Designing a minibinder for a fungal peptidase M60 domain

The chemical problem at this site was to cover greasy side chains while accommodating the charged and polar groups scattered among them. The surface, mostly helical, belonged to a peptidase M60 domain-containing protein from Ophiocordycipitaceae. All structures and effects on binding described here were computed, not measured.

Target sequence: MGEVTVNIYSLAARRLVPDIPSEHGTVKEWNDAKTYLAQDASKKDFDAAGHFVRLAMFEQLRGVFGDGFYHELHTHSRSAPDEANDANKRHYFMTQAARIARSNLTTYFRKWGAKPEQRTIDEMSKQPAPTQDYTTRPVFGGA

Starting binder, 78 residues: MSEYLKKLNYKELLQELAKLLKEIEEYAEEYPNSTDRPIEDYFVYNLLEIIKMLEKKADNPKKRERLRKAVEYFERFI

A model of the two together, with the target as the first chain:
């Protein structure tokens, strides 16, 4: 779960700046993400997924919820206590993502194989049910 | 100081940006759980410095508009 912070900057630069040669975030990488998502739930482990499959989840959240999504997360994180524990970092990210999205993201994270803890599920359940299956939204210019 | 960047043309600035993007991606791979705010600020400020210079040296209005929007996007992180 831990590659959220600095890769959002590199993906944004590659998206927004003209003339950069594309090396990452291609249609192939979205196809790889779709192949991962199609696996049986028992075979998915987000933390063991390839780097660009993991990035697809984070880019998808930006695509669905808007460019301001990571700005809000960043702003909140500056005032939040620093978490050294990976489980607490995951809990923080998932619950803040759901709050900012105004959507219960339990099913979303489960489909990505991210396996939210019960405390995380409970907190995300305070948000409205999702309006669609967000995992189907293409990223990296795919379909 | 941005004196080095001021001497670069548009293509050379893109090469510097590509170097920085690779540095960011390698850092994320090596430190996947890092929340080191000085390092994040370093990356955002350096991205902004290069992108602002690209905007200044872009040769058409469409490129300048995209680069201006990129500056606006990254400025929201500082």
């Amino acid at each position: 779960m831990g590659e959220v912070t600095v890769n959002i900057y590199s993906l944004a630069a590659r998206r927004l700046v003209p003339d950069i040669p594309s090396e990452h975030g291609t249609v192939k990488e979205w196809n790889d993400a779709k192949t991962y998502l199609a696996q049986d739930a028992s075979k998915k482990d987000f933390d063991a997924a390839g780097h660009f499959v993991r990035l697809a989840m984070f880019e998808q959240l930006r695509g669905v919820f808007g460019d301001g999504f990571y700005h809000e997360l960043h702003t909140h994180s500056r005032s939040a206590p620093d978490e050294a524990n990976d489980a607490n970092k995951r809990h923080y990210f998932m619950t803040q993502a759901a709050r900012i999205a105004r959507s219960n993201l339990t099913t979303y994270f489960r489909k990505w194989g991210a396996k939210p803890e019960q405390r995380t599920i409970d907190e995300m359940s305070k948000q409205p049910a999702p309006t669609q299956d967000y995992t189907t939204r293409p990223v990296f210019g795919g379909a | 100081m941005s004196e080095y960047l001021k001497k670069l043309n548009y293509k050379e600035l893109l090469q510097e940006l590509a170097k920085l993007l690779k540095e960011i991606e390698e850092y994320a791979e090596e430190y996947p759980n890092s929340t080191d705010r000085p390092i994040e600020d370093y990356f955002v400020y350096n991205l902004l410095e290069i992108i602002k210079m690209l905007e200044k040296k872009a040769d058409n209005p469409k490129k300048r508009e995209r680069l201006r929007k990129a500056v606006e996007y990254f400025e929201r992180f500082i």

Each step applied two swaps to the binder and was compared with the parent sequence, the best design up to that point.

Step 1. Against the parent sequence, I24Q and E25R were predicted to give a poorer binder. In helix 2, Ile24 had packed on target Val6 and Ser10, and Glu25 had formed a salt bridge with target Arg14. Gln24 added hydrogen bonds to target Val6, Asn7 and Ser10, but Arg25 hardly reached the target. Replacing an attractive charge with a repulsive one may have outweighed those bonds.

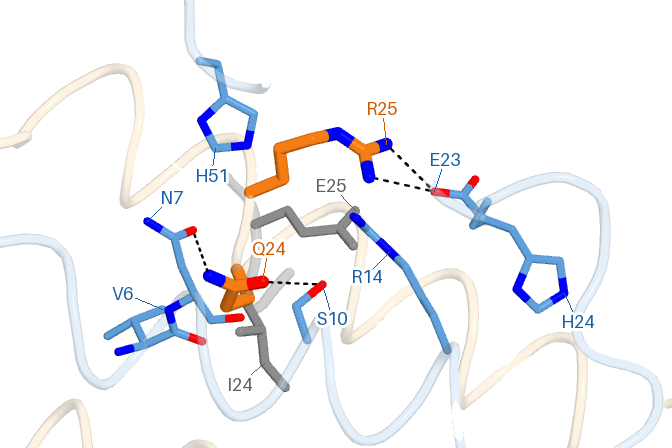
I24Q and E25R near target Val6, Asn7, Ser10 and Arg14, with old side chains gray, new ones orange and target residues blue. Here and below, any dashes link polar atoms that lie close in one sampled model; a bond that most other predictions lack is treated as absent in the text.

Step 2. Predicted affinity with L67E and Y73I was severely compromised. In helix 4, Leu67 had covered target Val17 and Pro18, while Tyr73 lay against target Ala12, Leu16, Asp67 and His71. The variant could not be placed reliably, so its contacts were unknown. A charge on a greasy patch and the loss of a broad ring were both plausible causes.

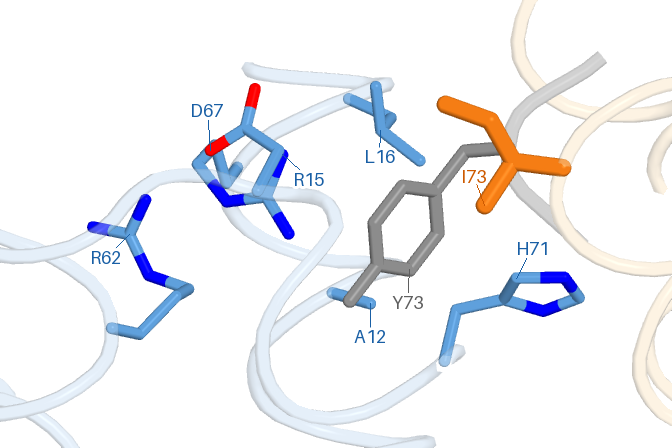
Y73I with target Ala12, Leu16, Asp67 and His71.

Step 3. The binder carrying E25K and K63L fell far below the parent sequence in predicted binding. Lys25 gave up the salt bridge to target Arg14 and rested on target Phe52. Leu63, in helix 4, still packed on target Pro18 but lacked the lysine's salt bridge to target Asp19. Losing both charge pairs probably accounted for the drop.

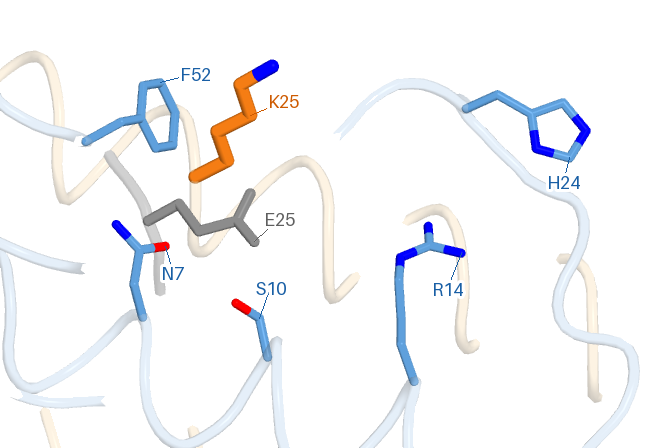
E25K with target Ser10, Arg14 and Phe52.

Step 4. I24T and F77P were predicted to leave a much poorer binder. No dependable pose emerged. Phe77, at the end of helix 4, had sat among target Tyr9, Tyr70, His71 and His74. Proline removed that ring and tends to disrupt helices, while threonine offered less nonpolar surface for target Val6. Either could have contributed.

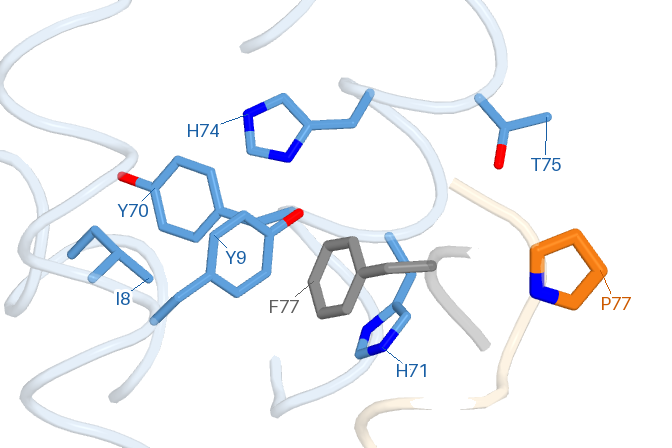
F77P with target Tyr9, Tyr70, His71 and His74.

Step 5. For D41W and R76S, computed affinity dropped sharply. Asp41, in helix 3, had paired with target Arg78, whereas Trp41 found no lasting partner. Ser76, in helix 4, still touched and hydrogen-bonded to target His71, as the arginine had. The missing salt bridge was the likelier cause, though binder Phe77 also lost its backbone hydrogen bond to target His74.

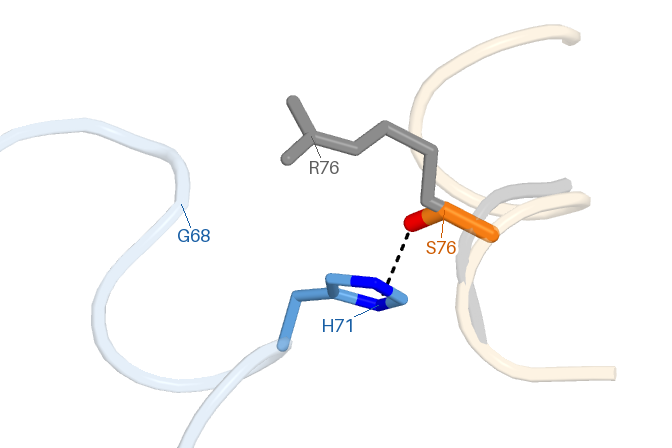
R76S with target Gly68 and His71.

Step 6. With Y73L and F77Y, the binder was predicted to underperform the parent sequence by a wide margin. Its position on the target was too uncertain to read contacts from. Leucine removed a ring beside target Leu16 and His71, and tyrosine added a hydroxyl where Phe77 had nestled among target aromatics. These seemingly mild swaps suggested a demanding fit at one or both positions.

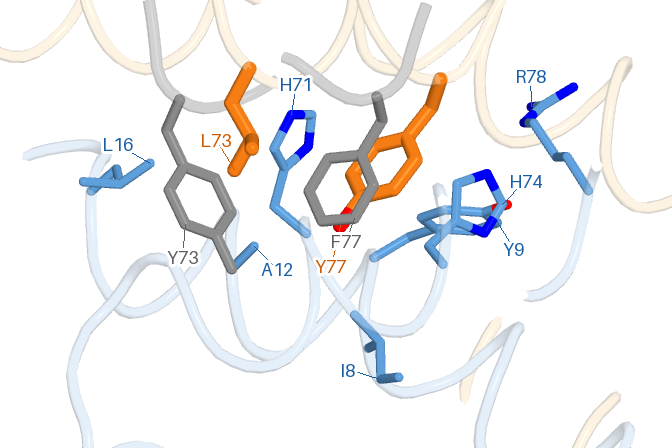
Y73L and F77Y with target Tyr9, Leu16, His71 and His74.

Step 7. Relative to the parent sequence, I24H and L67M made a poorer binder in the prediction. Met67 retained leucine's packing on target Val17 and Pro18. His24 kept target Val6 but lost Ser10, and binder Tyr10 and Tyr27 also lost contacts. The polar ring may have fitted less well than isoleucine, although the methionine could have shared the blame.

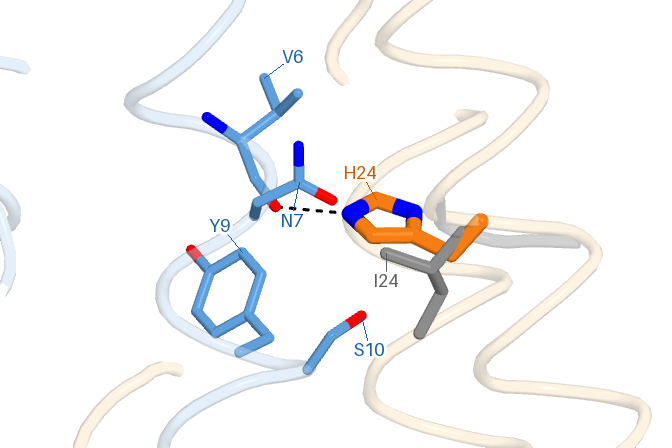
I24H with target Val6, Asn7, Tyr9 and Ser10.

Step 8. Predicted affinity with L21I and R37F improved. Arg37, in the loop before helix 3, had hydrogen-bonded to the backbone of target Ser77 and lain against target Arg78, a like charge. Phe37 instead packed among target Thr5, Ile8, Tyr70, Leu73 and Phe93, and binder Asp36 gained a salt bridge to target Lys89. Ile21, in helix 2, kept leucine's contacts with target Ala13, Arg14 and Ile20, losing Ser10. Filling a largely hydrophobic pocket seemed the likelier source of the gain, though neither swap was tested alone. Both entered the parent sequence.

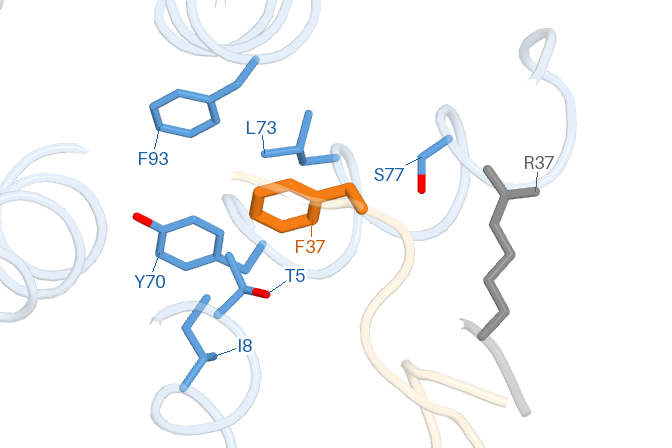
R37F with target Thr5, Ile8, Tyr70, Leu73 and Phe93, the old binder overlaid on the new pose.

Step 9. The binder carrying E25Q and D41K was predicted to bind far less well than the parent sequence. Neutral Gln25 only grazed target Arg14, and Lys41 put a positive charge beside target Arg78. Both salt bridges disappeared, as did that between binder Asp36 and target Lys89. The result fitted a preference for acids opposite these arginines.

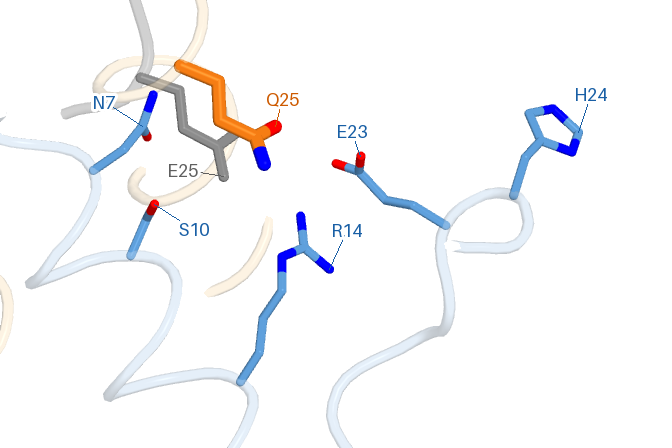
E25Q with target Asn7, Ser10 and Arg14.

Step 10. R66I and I78V left predicted binding essentially unchanged, and neither was kept. Ile66, in helix 4, still packed on target Pro18 but lost the arginine's hydrogen bond to the backbone of target Arg15. At the binder's C terminus, Val78 made a backbone hydrogen bond to target Arg78, which isoleucine had only brushed. These changes were either minor or offsetting.

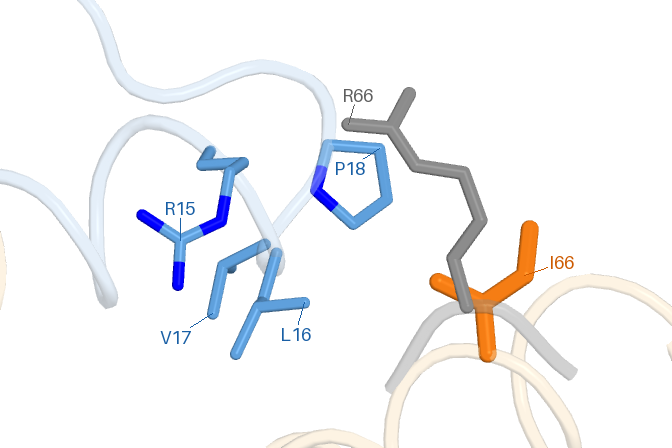
R66I with target Arg15, Leu16, Val17 and Pro18.

Step 11. Computed affinity for I21A and F77V was heavily compromised. Ala21 was too short to maintain the packing on target Ala13, Arg14 and Ile20. Val77 still touched target Tyr9, His71 and His74 but no longer reached Tyr70. Shrinking both side chains probably left gaps in the interface.

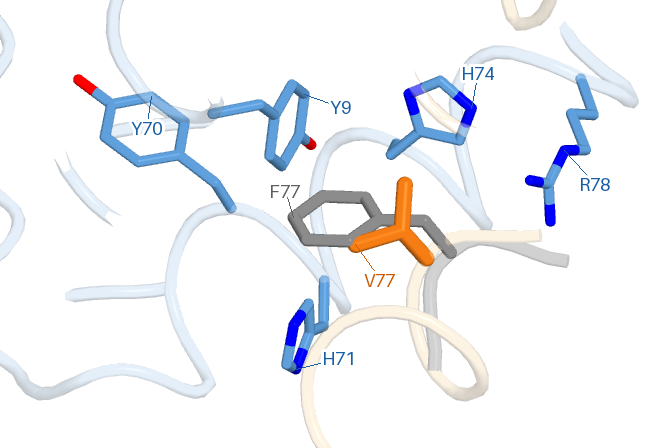
F77V with target Tyr9, Tyr70, His71 and His74.

Step 12. The binder with A28N and V44M roughly matched the parent sequence in predicted binding and was not carried forward. In helix 2, Asn28 traded alanine's contact with target Glu3 for packing on target Val4, Asn7 and His51 and a hydrogen bond to the Val4 backbone. Met44, in helix 3, sat on target Tyr9 as valine had. Losses elsewhere, including binder Phe43 on target Tyr9, may have cancelled any benefit.

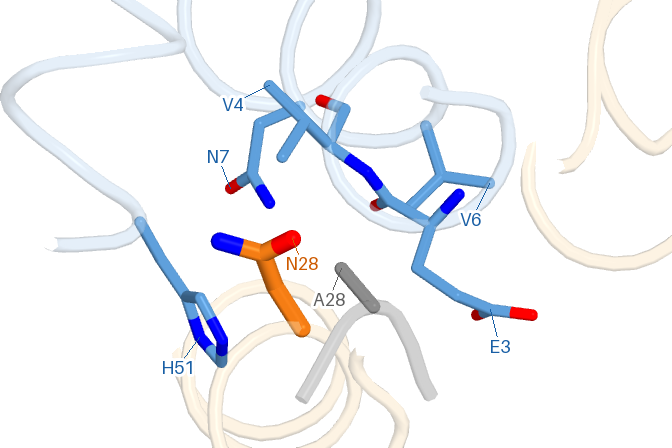
A28N with target Glu3, Val4, Asn7 and His51.

Step 13. Against the parent sequence, L17S and E40K were predicted to weaken binding. Leu17, in helix 2, had covered target Val17 and Ile20, while serine scarcely reached Ile20. Lys40, in the loop, gained packing on target Thr5 and Tyr9, but binder Asp36 lost its bonds to target Thr5 and Lys89. Uncovering the greasy patch and disturbing the loop could both have mattered.

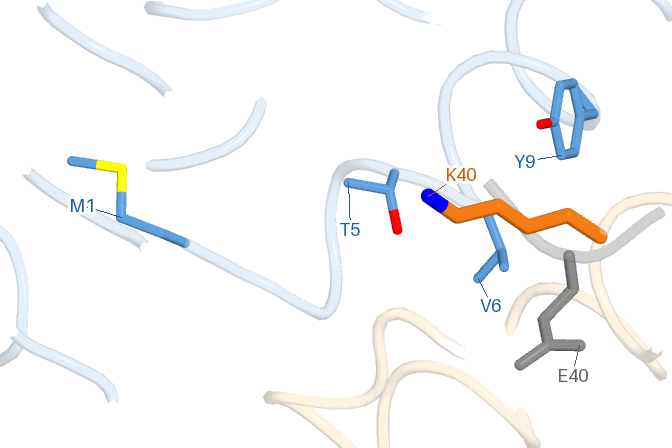
E40K with target Thr5, Val6 and Tyr9.

Step 14. For E25D and A28G, predicted affinity improved. The shorter Asp25 preserved the salt bridge to target Arg14 and added hydrogen bonds to target Asn7 and Ser10. Gly28 had little direct contact, but binder Tyr27 and Tyr31 gained contacts at the target's N terminus. Removing the methyl group may have let this end of helix 2 settle closer, though the two effects could not be separated. Both swaps joined the parent sequence.

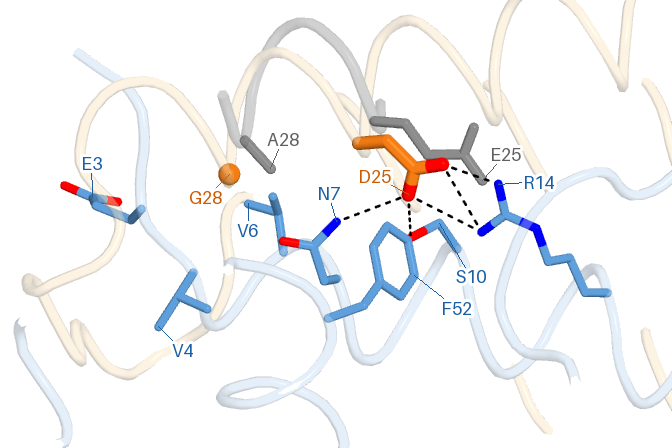
E25D and A28G with target Glu3, Asn7, Ser10 and Arg14.

Step 15. Carrying L14R and I21N, the binder underperformed the parent sequence in predicted binding. In helix 2, Arg14 packed on target Asp19 and Ile20 and hydrogen-bonded to the Asp19 backbone, where leucine had made only glancing contact. Asn21 bonded to the backbone of target Ser10 but abandoned target Ala13, Arg14 and Ile20. The new polar contacts apparently did not repay the lost packing.

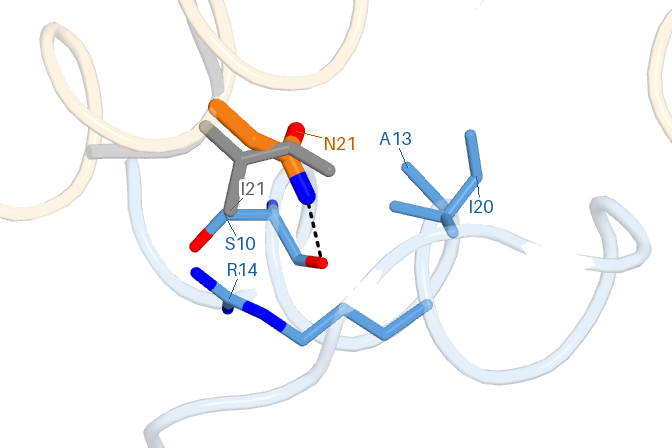
I21N with target Ser10, Ala13, Arg14 and Ile20.

Step 16. I21N and E40N were predicted to leave a poorer binder. Asn21 again exchanged isoleucine's packing for the bond to target Ser10. Asn40 removed a like charge near target Glu3 but loosened contact with target Val6, and binder Asn33 and Ser34 lost contacts too. A decline with two different partner swaps pointed toward I21N as a cause.

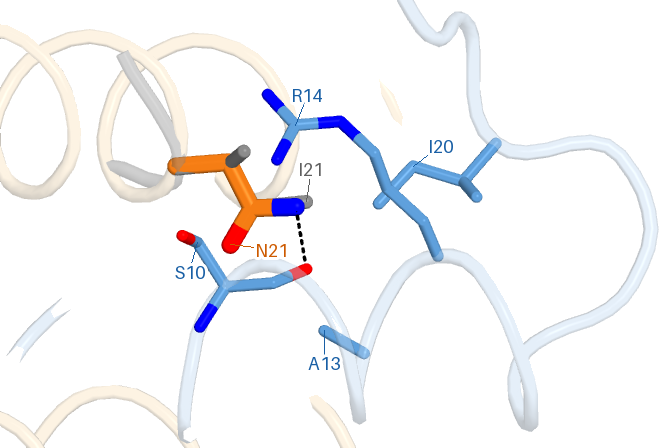
The I21N swap beside target Ser10, Ala13, Arg14 and Ile20.

The best design was that of step 14, combining L21I, E25D, A28G and R37F. It was predicted to bind far better than the starting binder, with a confidently modelled interface.

Final sequence: MSEYLKKLNYKELLQELAKLIKEIDEYGEEYPNSTDFPIEDYFVYNLLEIIKMLEKKADNPKKRERLRKAVEYFERFI

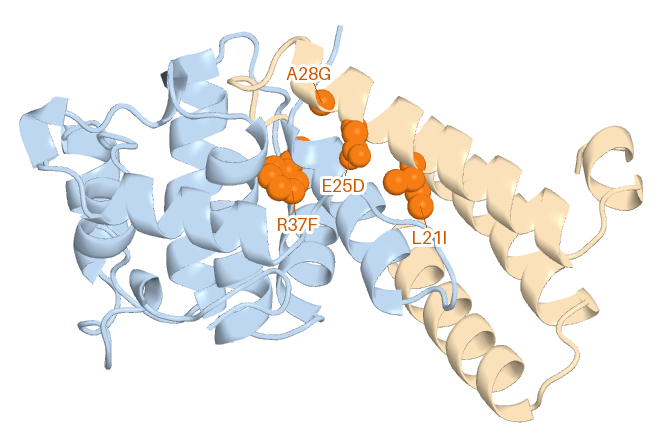
The final complex, with the target pale blue, the binder pale orange and side chains that differ from the start as orange spheres.

Since swaps came in pairs, what this target wanted at each position remained an inference. The predictions favored nonpolar cover from binder Leu17, Ile21 and Ile24 along the strip from target Val6 to Ile20, and from binder Leu67 over target Val17 and Pro18. They also favored aromatic rings: binder Phe37 in the pocket around target Ile8 and Phe93, binder Tyr73 beside target Leu16 and His71, and binder Phe77 among target Tyr9, Tyr70 and His74.

Among charges, they favored an acid at binder position 25 facing target Arg14, with aspartate there and glycine at 28 the best combination tried. Keeping binder Asp41 near target Arg78 and binder Lys63 opposite target Asp19 also appeared useful. The predictions argued against neutral or positive residues at binder positions 25 and 41, replacing the rings at 73 and 77, and trading hydrophobic packing for small or polar side chains, even when these added hydrogen bonds.